# Fitting a nanobody to a response regulator receiver

How can a binder cover a greasy patch while satisfying the charged groups around it? That is the problem posed by this site on a bacterial response regulator receiver, where nonpolar side chains on helices and a neighboring loop lie among aspartates and glutamates. All structures and binding outcomes here are computed predictions, with no experiment behind them.

Target sequence: MRKKEDKKRILIVDDDPAILDALRIVLEMEGYEVITLSSTDKIYKEVRSRKPSLILLDIWLPGGIDGTEVTRFIKAQEDLSHISVILISAVSNIRKMFKNSHADDFLAKPFDIDDVIEKANKYL

Starting nanobody: QVQLVESGGGLVQAGGSLRLSCAASGFGFGPTFVAWYRQAPGKEREWVAAIYAQALDIKYADSVKGRFTISRDNAKNTVYLQMNSLKPEDTAVYYCYVFDDGSYWGQGTQVTVSA

Co-folded model of the target and the binder:
């Protein structure tokens, strides 16, 4: 019975509902609690109220929000800087954007669901 | 190119059974995540059942637990949804969904459950 009494919580931010469902279902099977957001307008509210231990964050968010800027803001807050952030992107320069973002890791699209599980296990 | 073809839908009386198939082609040894969704008229598409990691992990929506069984045959690259004890509220178009290196949807198969 893995982590039943003290489940680690993952926040996933992506604008594709089917991807959010797939990631949620699989990570829940792995014993994690999962929160999904399809938009950016509540991301900081959810982070502070739900206190995830890991955020999976698309770099290109709805409304032109840059996921690297979200990451830098989170890492600059003393009460949030402990949260692991993994950036997700299809852009060819993701490695450069990752270096400048203070994120803990990245996933290039297209990715395998097994890669997501591996990253979650590594950081939680 | 990935293609998903659902089959096995039809008209059945309440309490009856149907077996849906989703045959997949155009990718290597079986996708790691396969799900069934359904969409009733005028409603949003909803998740029904999922199978991951060659049947190591299976999950069902609460509304179908104990009645539906998802399974896969990797040799045929096919996923099944066995639907037992069908109810009129199970009436919907059923879609196969695969996540591999991206999202792939089938075109759906109609299931109609008469009272």

Residues are numbered sequentially along each chain, not by an antibody scheme.

In the starting model, the binder's CDR1 residue Phe33 rests on target Ala22, Ile25, Val26 and Ile113. CDR2 spans the surface from target Glu28 and Met29 to Asp114 and Ile117, while CDR3 reaches Ala18, Pro110, Phe111 and Ile113. The binder's framework adds Tyr37, Trp47 and Trp105. Each variant is built from and compared with the reference, the best design so far.

## Y52G+F99P

With Y52G+F99P, predicted binding comes out far weaker than for the starting reference. In CDR2, Tyr52 lies against target Val26, Ile113 and Ile117 and hydrogen-bonds to Asp114. In CDR3, Phe99 meets target Phe111 and Ile113. The variant cannot be placed reliably, plausibly because it loses both aromatic rings and alters loop flexibility.

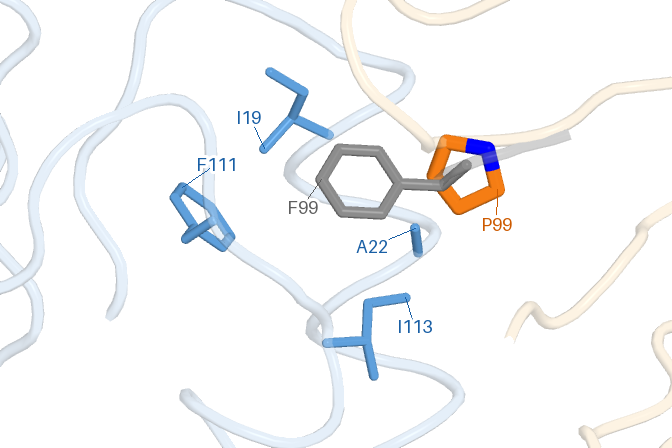
F99P is overlaid on the earlier pose, with the old side chain gray, the new one orange, and target Ile19, Ala22, Phe111 and Ile113 blue. These views use one predicted model apiece and draw its polar contacts as dashes; the text counts only contacts that most of the models share.

## Q54R+D100I

Applied to this binder, Q54R+D100I is predicted to benefit binding, and both mutations enter the reference. Contacts do not explain the gain: CDR2 position 54 has no lasting partner before or after, and CDR3 position 100 only grazes target Phe111 and Asp112. Both mutations shift the binder's charge in the positive direction, which may suit this acidic site.

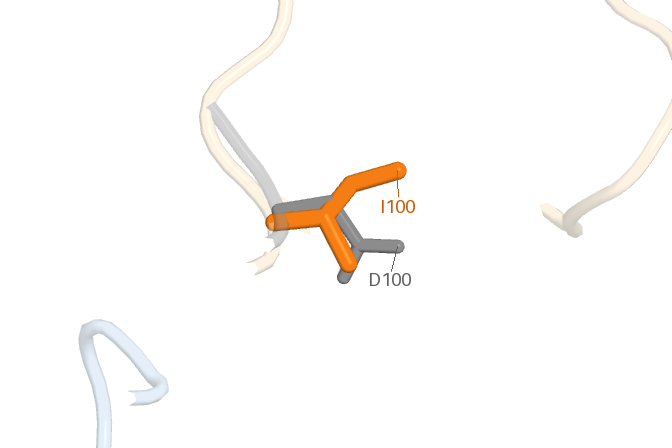
D100I is shown with no target residue near enough to draw.

## Y52I+Y97W

Compared with the reference, Y52I+Y97W produces much looser modelled binding. Isoleucine stays nonpolar but cannot replace Tyr52's hydrogen bond to target Asp114, while tryptophan adds bulk where CDR3's Tyr97 meets target Ala18. No dependable pose emerges, and either mutation could be responsible.

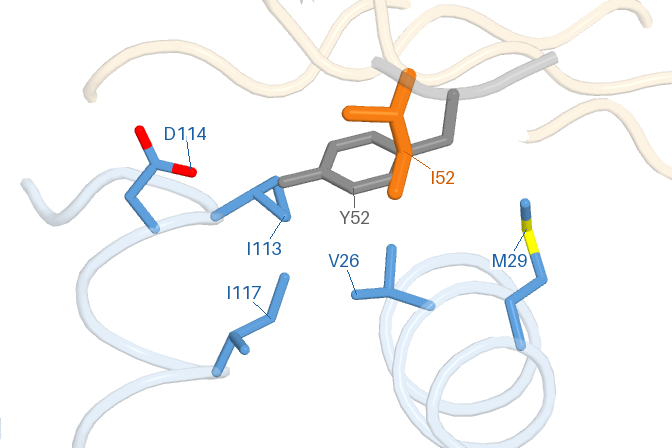
Y52I is shown with target Val26, Met29, Ile113, Asp114 and Ile117.

## Y52R+D57F+S103K

Relative to the reference, Y52R+D57F+S103K is expected to bind far worse. Beforehand, CDR2's Asp57 leans on target Met29, and CDR3's Ser103 skims target Asp16, Ala18 and Ile19. Arg52 could in principle pair with target Asp114, but it brings charge to a largely nonpolar patch. The variant's placement is too uncertain to test that explanation.

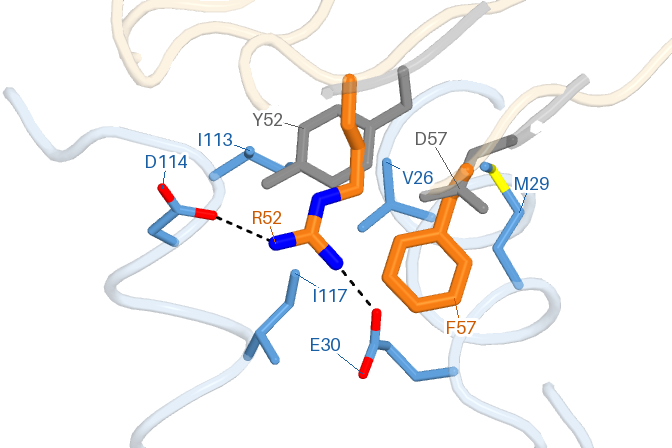
Y52R+D57F is shown with target Val26, Met29, Glu30, Ile113, Asp114 and Ile117.

## Y52M+D101M

With Y52M+D101M in place, computed binding is weaker than for the reference. Met52 keeps target Val26 and Ile113 and adds Met29, but loses Ile117 and the Asp114 hydrogen bond. In CDR3, Met101 extends the aspartate's contact with target Pro110 to Phe111 and Asp112. That broader packing apparently fails to offset the losses.

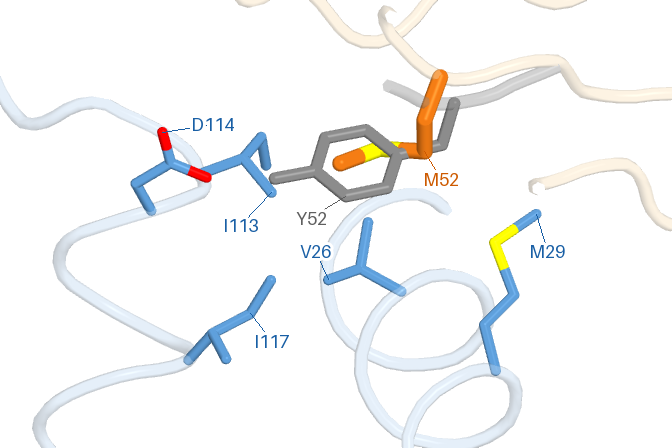
Y52M is shown with target Val26, Met29, Ile113, Asp114 and Ile117.

## K59R+F99S

For K59R+F99S, predicted binding is sharply down. CDR2's Lys59 touches target Ile25 and forms a salt bridge with Glu28, close to the like-charged Arg24. Arginine preserves that positive charge, whereas serine removes the Phe99 ring from target Ile19, Phe111 and Ile113. The missing ring is the likelier cause, although no reliable pose confirms it.

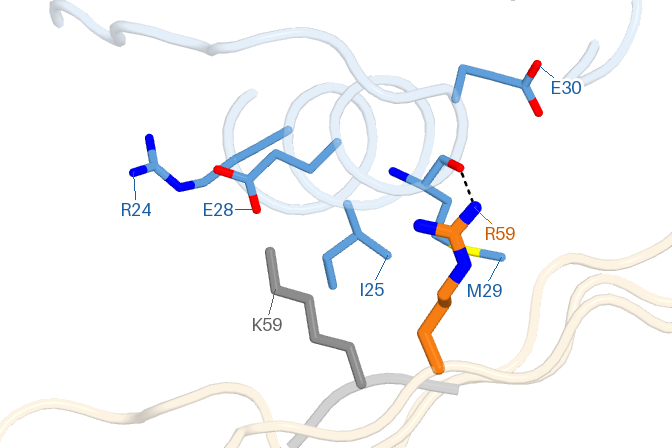
K59R is shown with target Arg24, Ile25, Glu28, Met29 and Glu30.

## A50S+Y52W+I58L

With A50S+Y52W+I58L, all in CDR2, modelled binding comes out weaker than for the reference. Trp52 covers target Ile25, Val26, Met29 and Ile113 but gives up Ile117 and the Asp114 bond. Ser50 only brushes target Ile25, where alanine sat snugly, and position 58 stays peripheral. Binder Lys59 also loses its salt bridge and Tyr37 its packing against target Asp21, suggesting a wider shift.

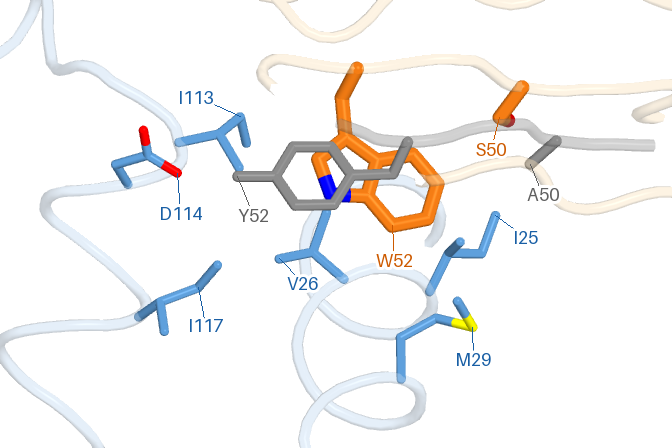
Y52W+A50S is shown with target Ile25, Val26, Met29, Ile113, Asp114 and Ile117.

## I58T+D101A

I58T+D101A is predicted to be beneficial, and the variant becomes the reference. Thr58, like the isoleucine, hardly reaches target Met29. Ala101 trades the aspartate's packing against target Pro110 for glancing contact with Pro110, Phe111 and Asp112. Packing thus offers no explanation, but removing a carboxylate near target Asp112 may ease repulsion.

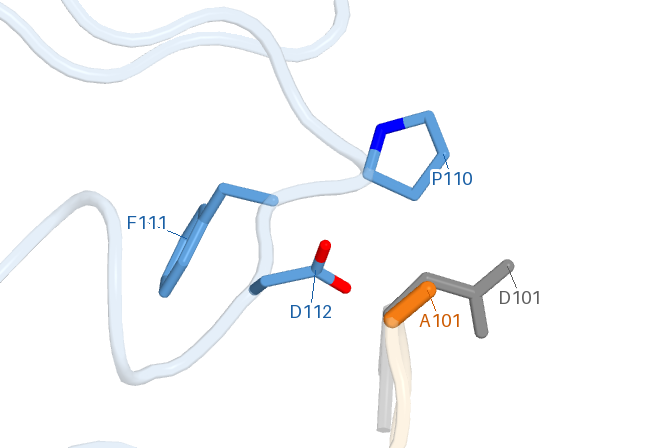
D101A is shown with target Pro110, Phe111 and Asp112.

## T32N+F99Y+S103Q

Compared with the reference, T32N+F99Y+S103Q produces tighter predicted binding, and all three mutations carry forward. Tyr99 retains the ring contacts with target Ile19, Phe111 and Ile113 and adds a hydrogen bond to the Phe111 backbone. Where serine merely grazed target Ile19, the longer Gln103 settles against it and hydrogen-bonds to Asp16. CDR1 position 32 still has no steady contact. Adding polar bonds while preserving packing probably helps, though no mutation is tested alone.

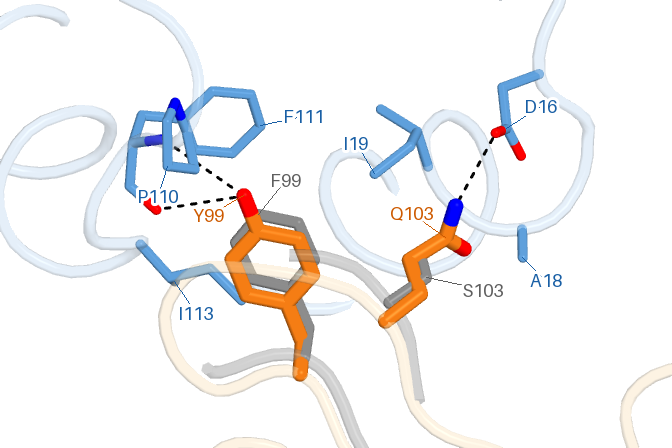
F99Y+S103Q is shown with target Asp16, Ala18, Ile19, Pro110, Phe111 and Ile113.

## Y99M+A101W

Relative to the new reference, Y99M+A101W is expected to bind worse. Met99 keeps the tyrosine's nonpolar partners and adds target Ala22, but forfeits the backbone hydrogen bond. Trp101 presses against target Phe111 and Asp112, where alanine scarcely touched the loop. Extra bulk seems a poor substitute for a well-placed polar group.

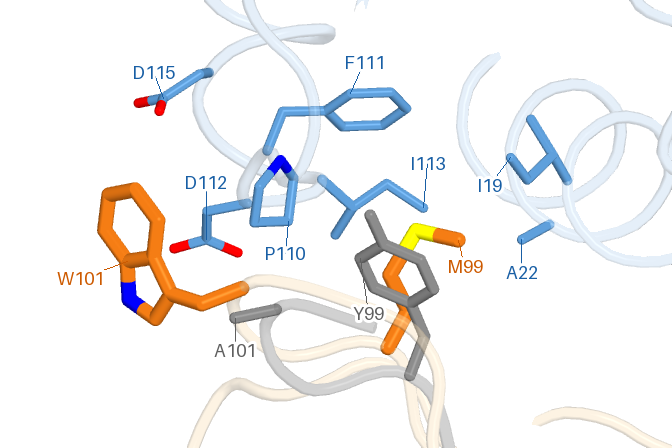
Y99M+A101W is shown with target Ile19, Ala22, Pro110, Phe111, Asp112, Ile113 and Asp115.

## Y52D+R54S

With Y52D+R54S in place, computed binding is far weaker than for the reference, and the pose is unresolved. Aspartate removes the ring covering target Val26, Met29, Ile113 and Ile117 and would put negative charge near Asp114. Binder Arg54 has no steady partner, but losing its charge could compound the repulsion.

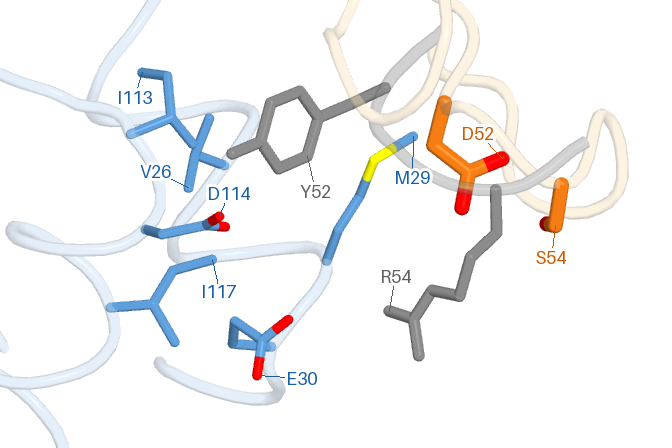
Y52D+R54S is shown with target Val26, Met29, Glu30, Ile113, Asp114 and Ile117.

## F33Y+Y52W+Y99F

For F33Y+Y52W+Y99F, predicted binding is down. Tyr33 keeps the phenylalanine's partners, but Trp52 holds only target Val26 and Met29, and Phe99 loses target Ile19 and the Phe111 hydrogen bond while gaining Ala22. Contacts shuffle elsewhere, including a new bond from binder Ala101's backbone to target Asp112. Even exchanges among aromatic residues can apparently unsettle the fit.

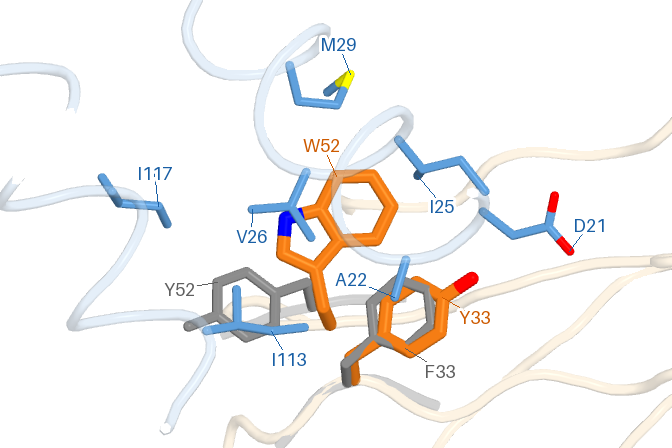
Y52W+F33Y is shown with target Asp21, Ala22, Ile25, Val26, Met29, Ile113 and Ile117.

## Y52R+Y97V

Applied to this binder, Y52R+Y97V is predicted to be strongly detrimental. Arginine replaces Tyr52's ring with a flexible, charged chain, and valine may be too short to reach target Ala18 as Tyr97 does. Without a trustworthy pose, the new contacts remain unknown.

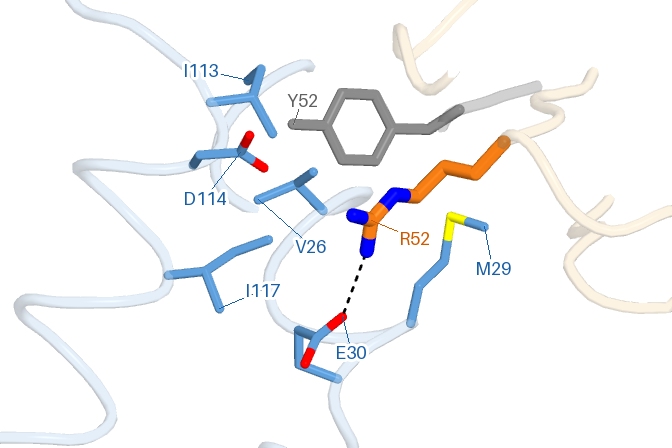
Y52R is shown with target Val26, Met29, Glu30, Ile113, Asp114 and Ile117.

## D57L+Y97V+A101L

Compared with the reference, D57L+Y97V+A101L produces much looser modelled binding. The original residues meet target Met29, Ala18 and, faintly, Pro110 and Phe111, respectively. The variant has no well-defined placement despite retaining binder Tyr52 and Tyr99. Both variants containing Y97V fare badly, which suggests, without proving, that this ring matters too.

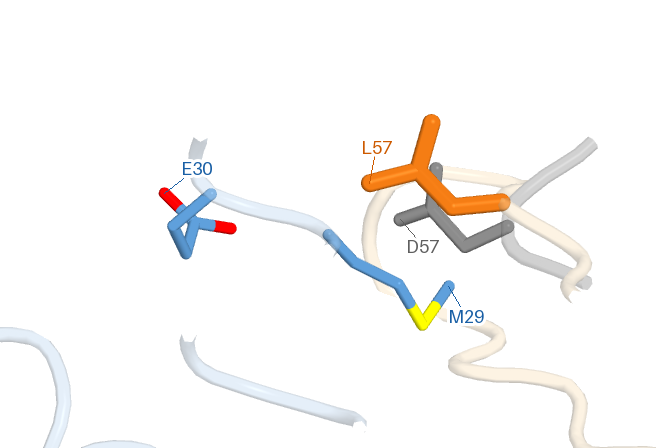
D57L is shown with target Met29 and Glu30.

## Y52S+A55T

Relative to the reference, Y52S+A55T is expected to bind far worse. Ser52 just brushes target Met29, losing the tyrosine's packing and its bond to Asp114. CDR2 position 55 has no stable contact either way. A hydroxyl seems of little use without the ring that positions it.

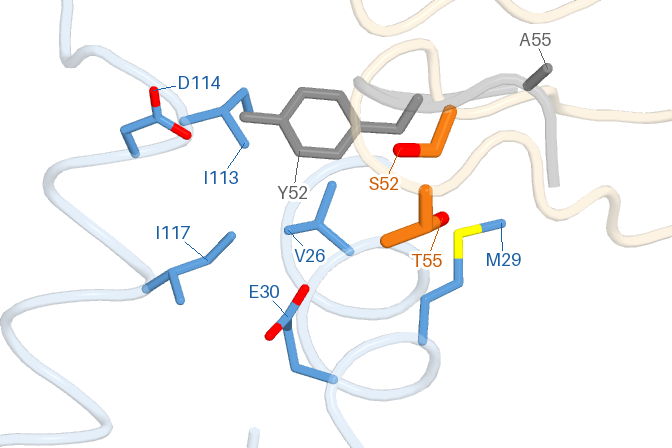
Y52S+A55T is shown with target Val26, Met29, Glu30, Ile113, Asp114 and Ile117.

## A50G+Y99L

With A50G+Y99L in place, computed binding is far weaker than for the reference. Gly50 loses alanine's contact with target Ile25. Leu99 lacks the tyrosine's hydrogen bond and only skims target Ile19, Ala22, Phe111 and Ile113. Packing also lapses between binder Phe33 and target Ile113, and binder Lys59 and target Glu28, so the smaller residues appear to loosen their neighbors.

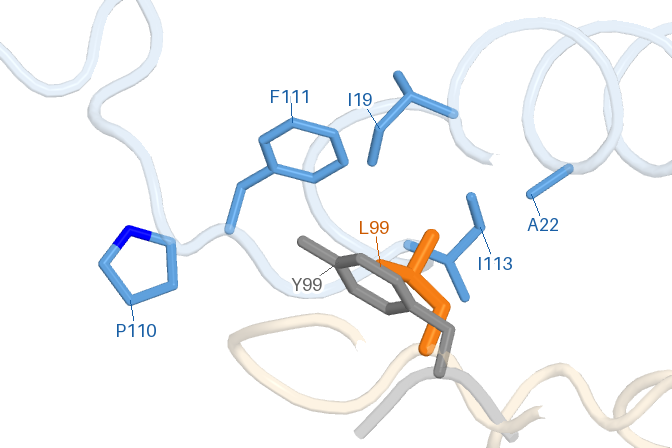
Y99L is shown with target Ile19, Ala22, Pro110, Phe111 and Ile113.

## What this target wants from a binder

The best design carries T32N+Q54R+I58T+F99Y+D100I+D101A+S103Q. It is predicted to bind far better than the start, with a confidently modelled interface.

Final sequence: QVQLVESGGGLVQAGGSLRLSCAASGFGFGPNFVAWYRQAPGKEREWVAAIYARALDTKYADSVKGRFTISRDNAKNTVYLQMNSLKPEDTAVYYCYVYIAGQYWGQGTQVTVSA

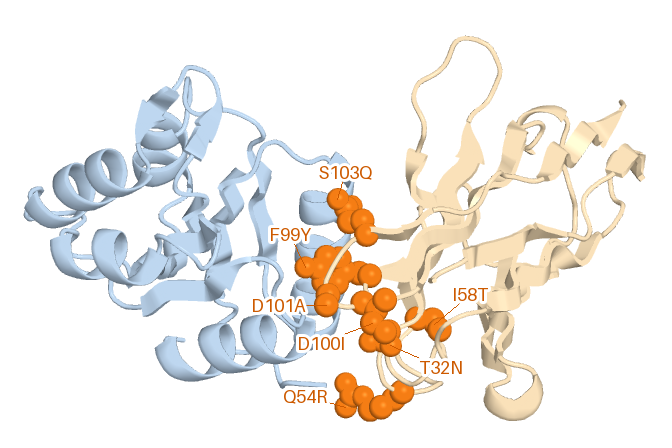
The final complex shows the target in pale blue, the binder in pale orange, and side chains differing from the start as orange spheres.

The predictions favor aromatic rings over the nonpolar patch, with hydrogen bonds at its edges. Binder Tyr52 supplies both, covering target Val26, Met29, Ile113 and Ile117 while bonding to Asp114. Binder Tyr99 likewise covers target Ile19, Phe111 and Ile113 while bonding to the Phe111 backbone. The binder's Phe33, Trp47 and small Ala50 meet target Ile25, and its Tyr97 and Trp105 meet target Ala18.

Around the rim, the favored design offers polar partners to the target's acids: binder Gln103 to Asp16, Tyr37 to Asp21 and Lys59 to Glu28. It also has Arg54 and uncharged residues at positions 100 and 101, although it keeps Asp57 against target Met29.

The predictions disfavor every variant that replaces Tyr52, less severely with methionine or tryptophan, as well as those that replace Tyr97 or remove the aromatic ring at position 99. Because mutations always come in groups, these preferences are inferences. They point toward preserving the aromatic core, avoiding indiscriminate hydrophobic bulk, and adjusting charge and hydrogen bonds around it.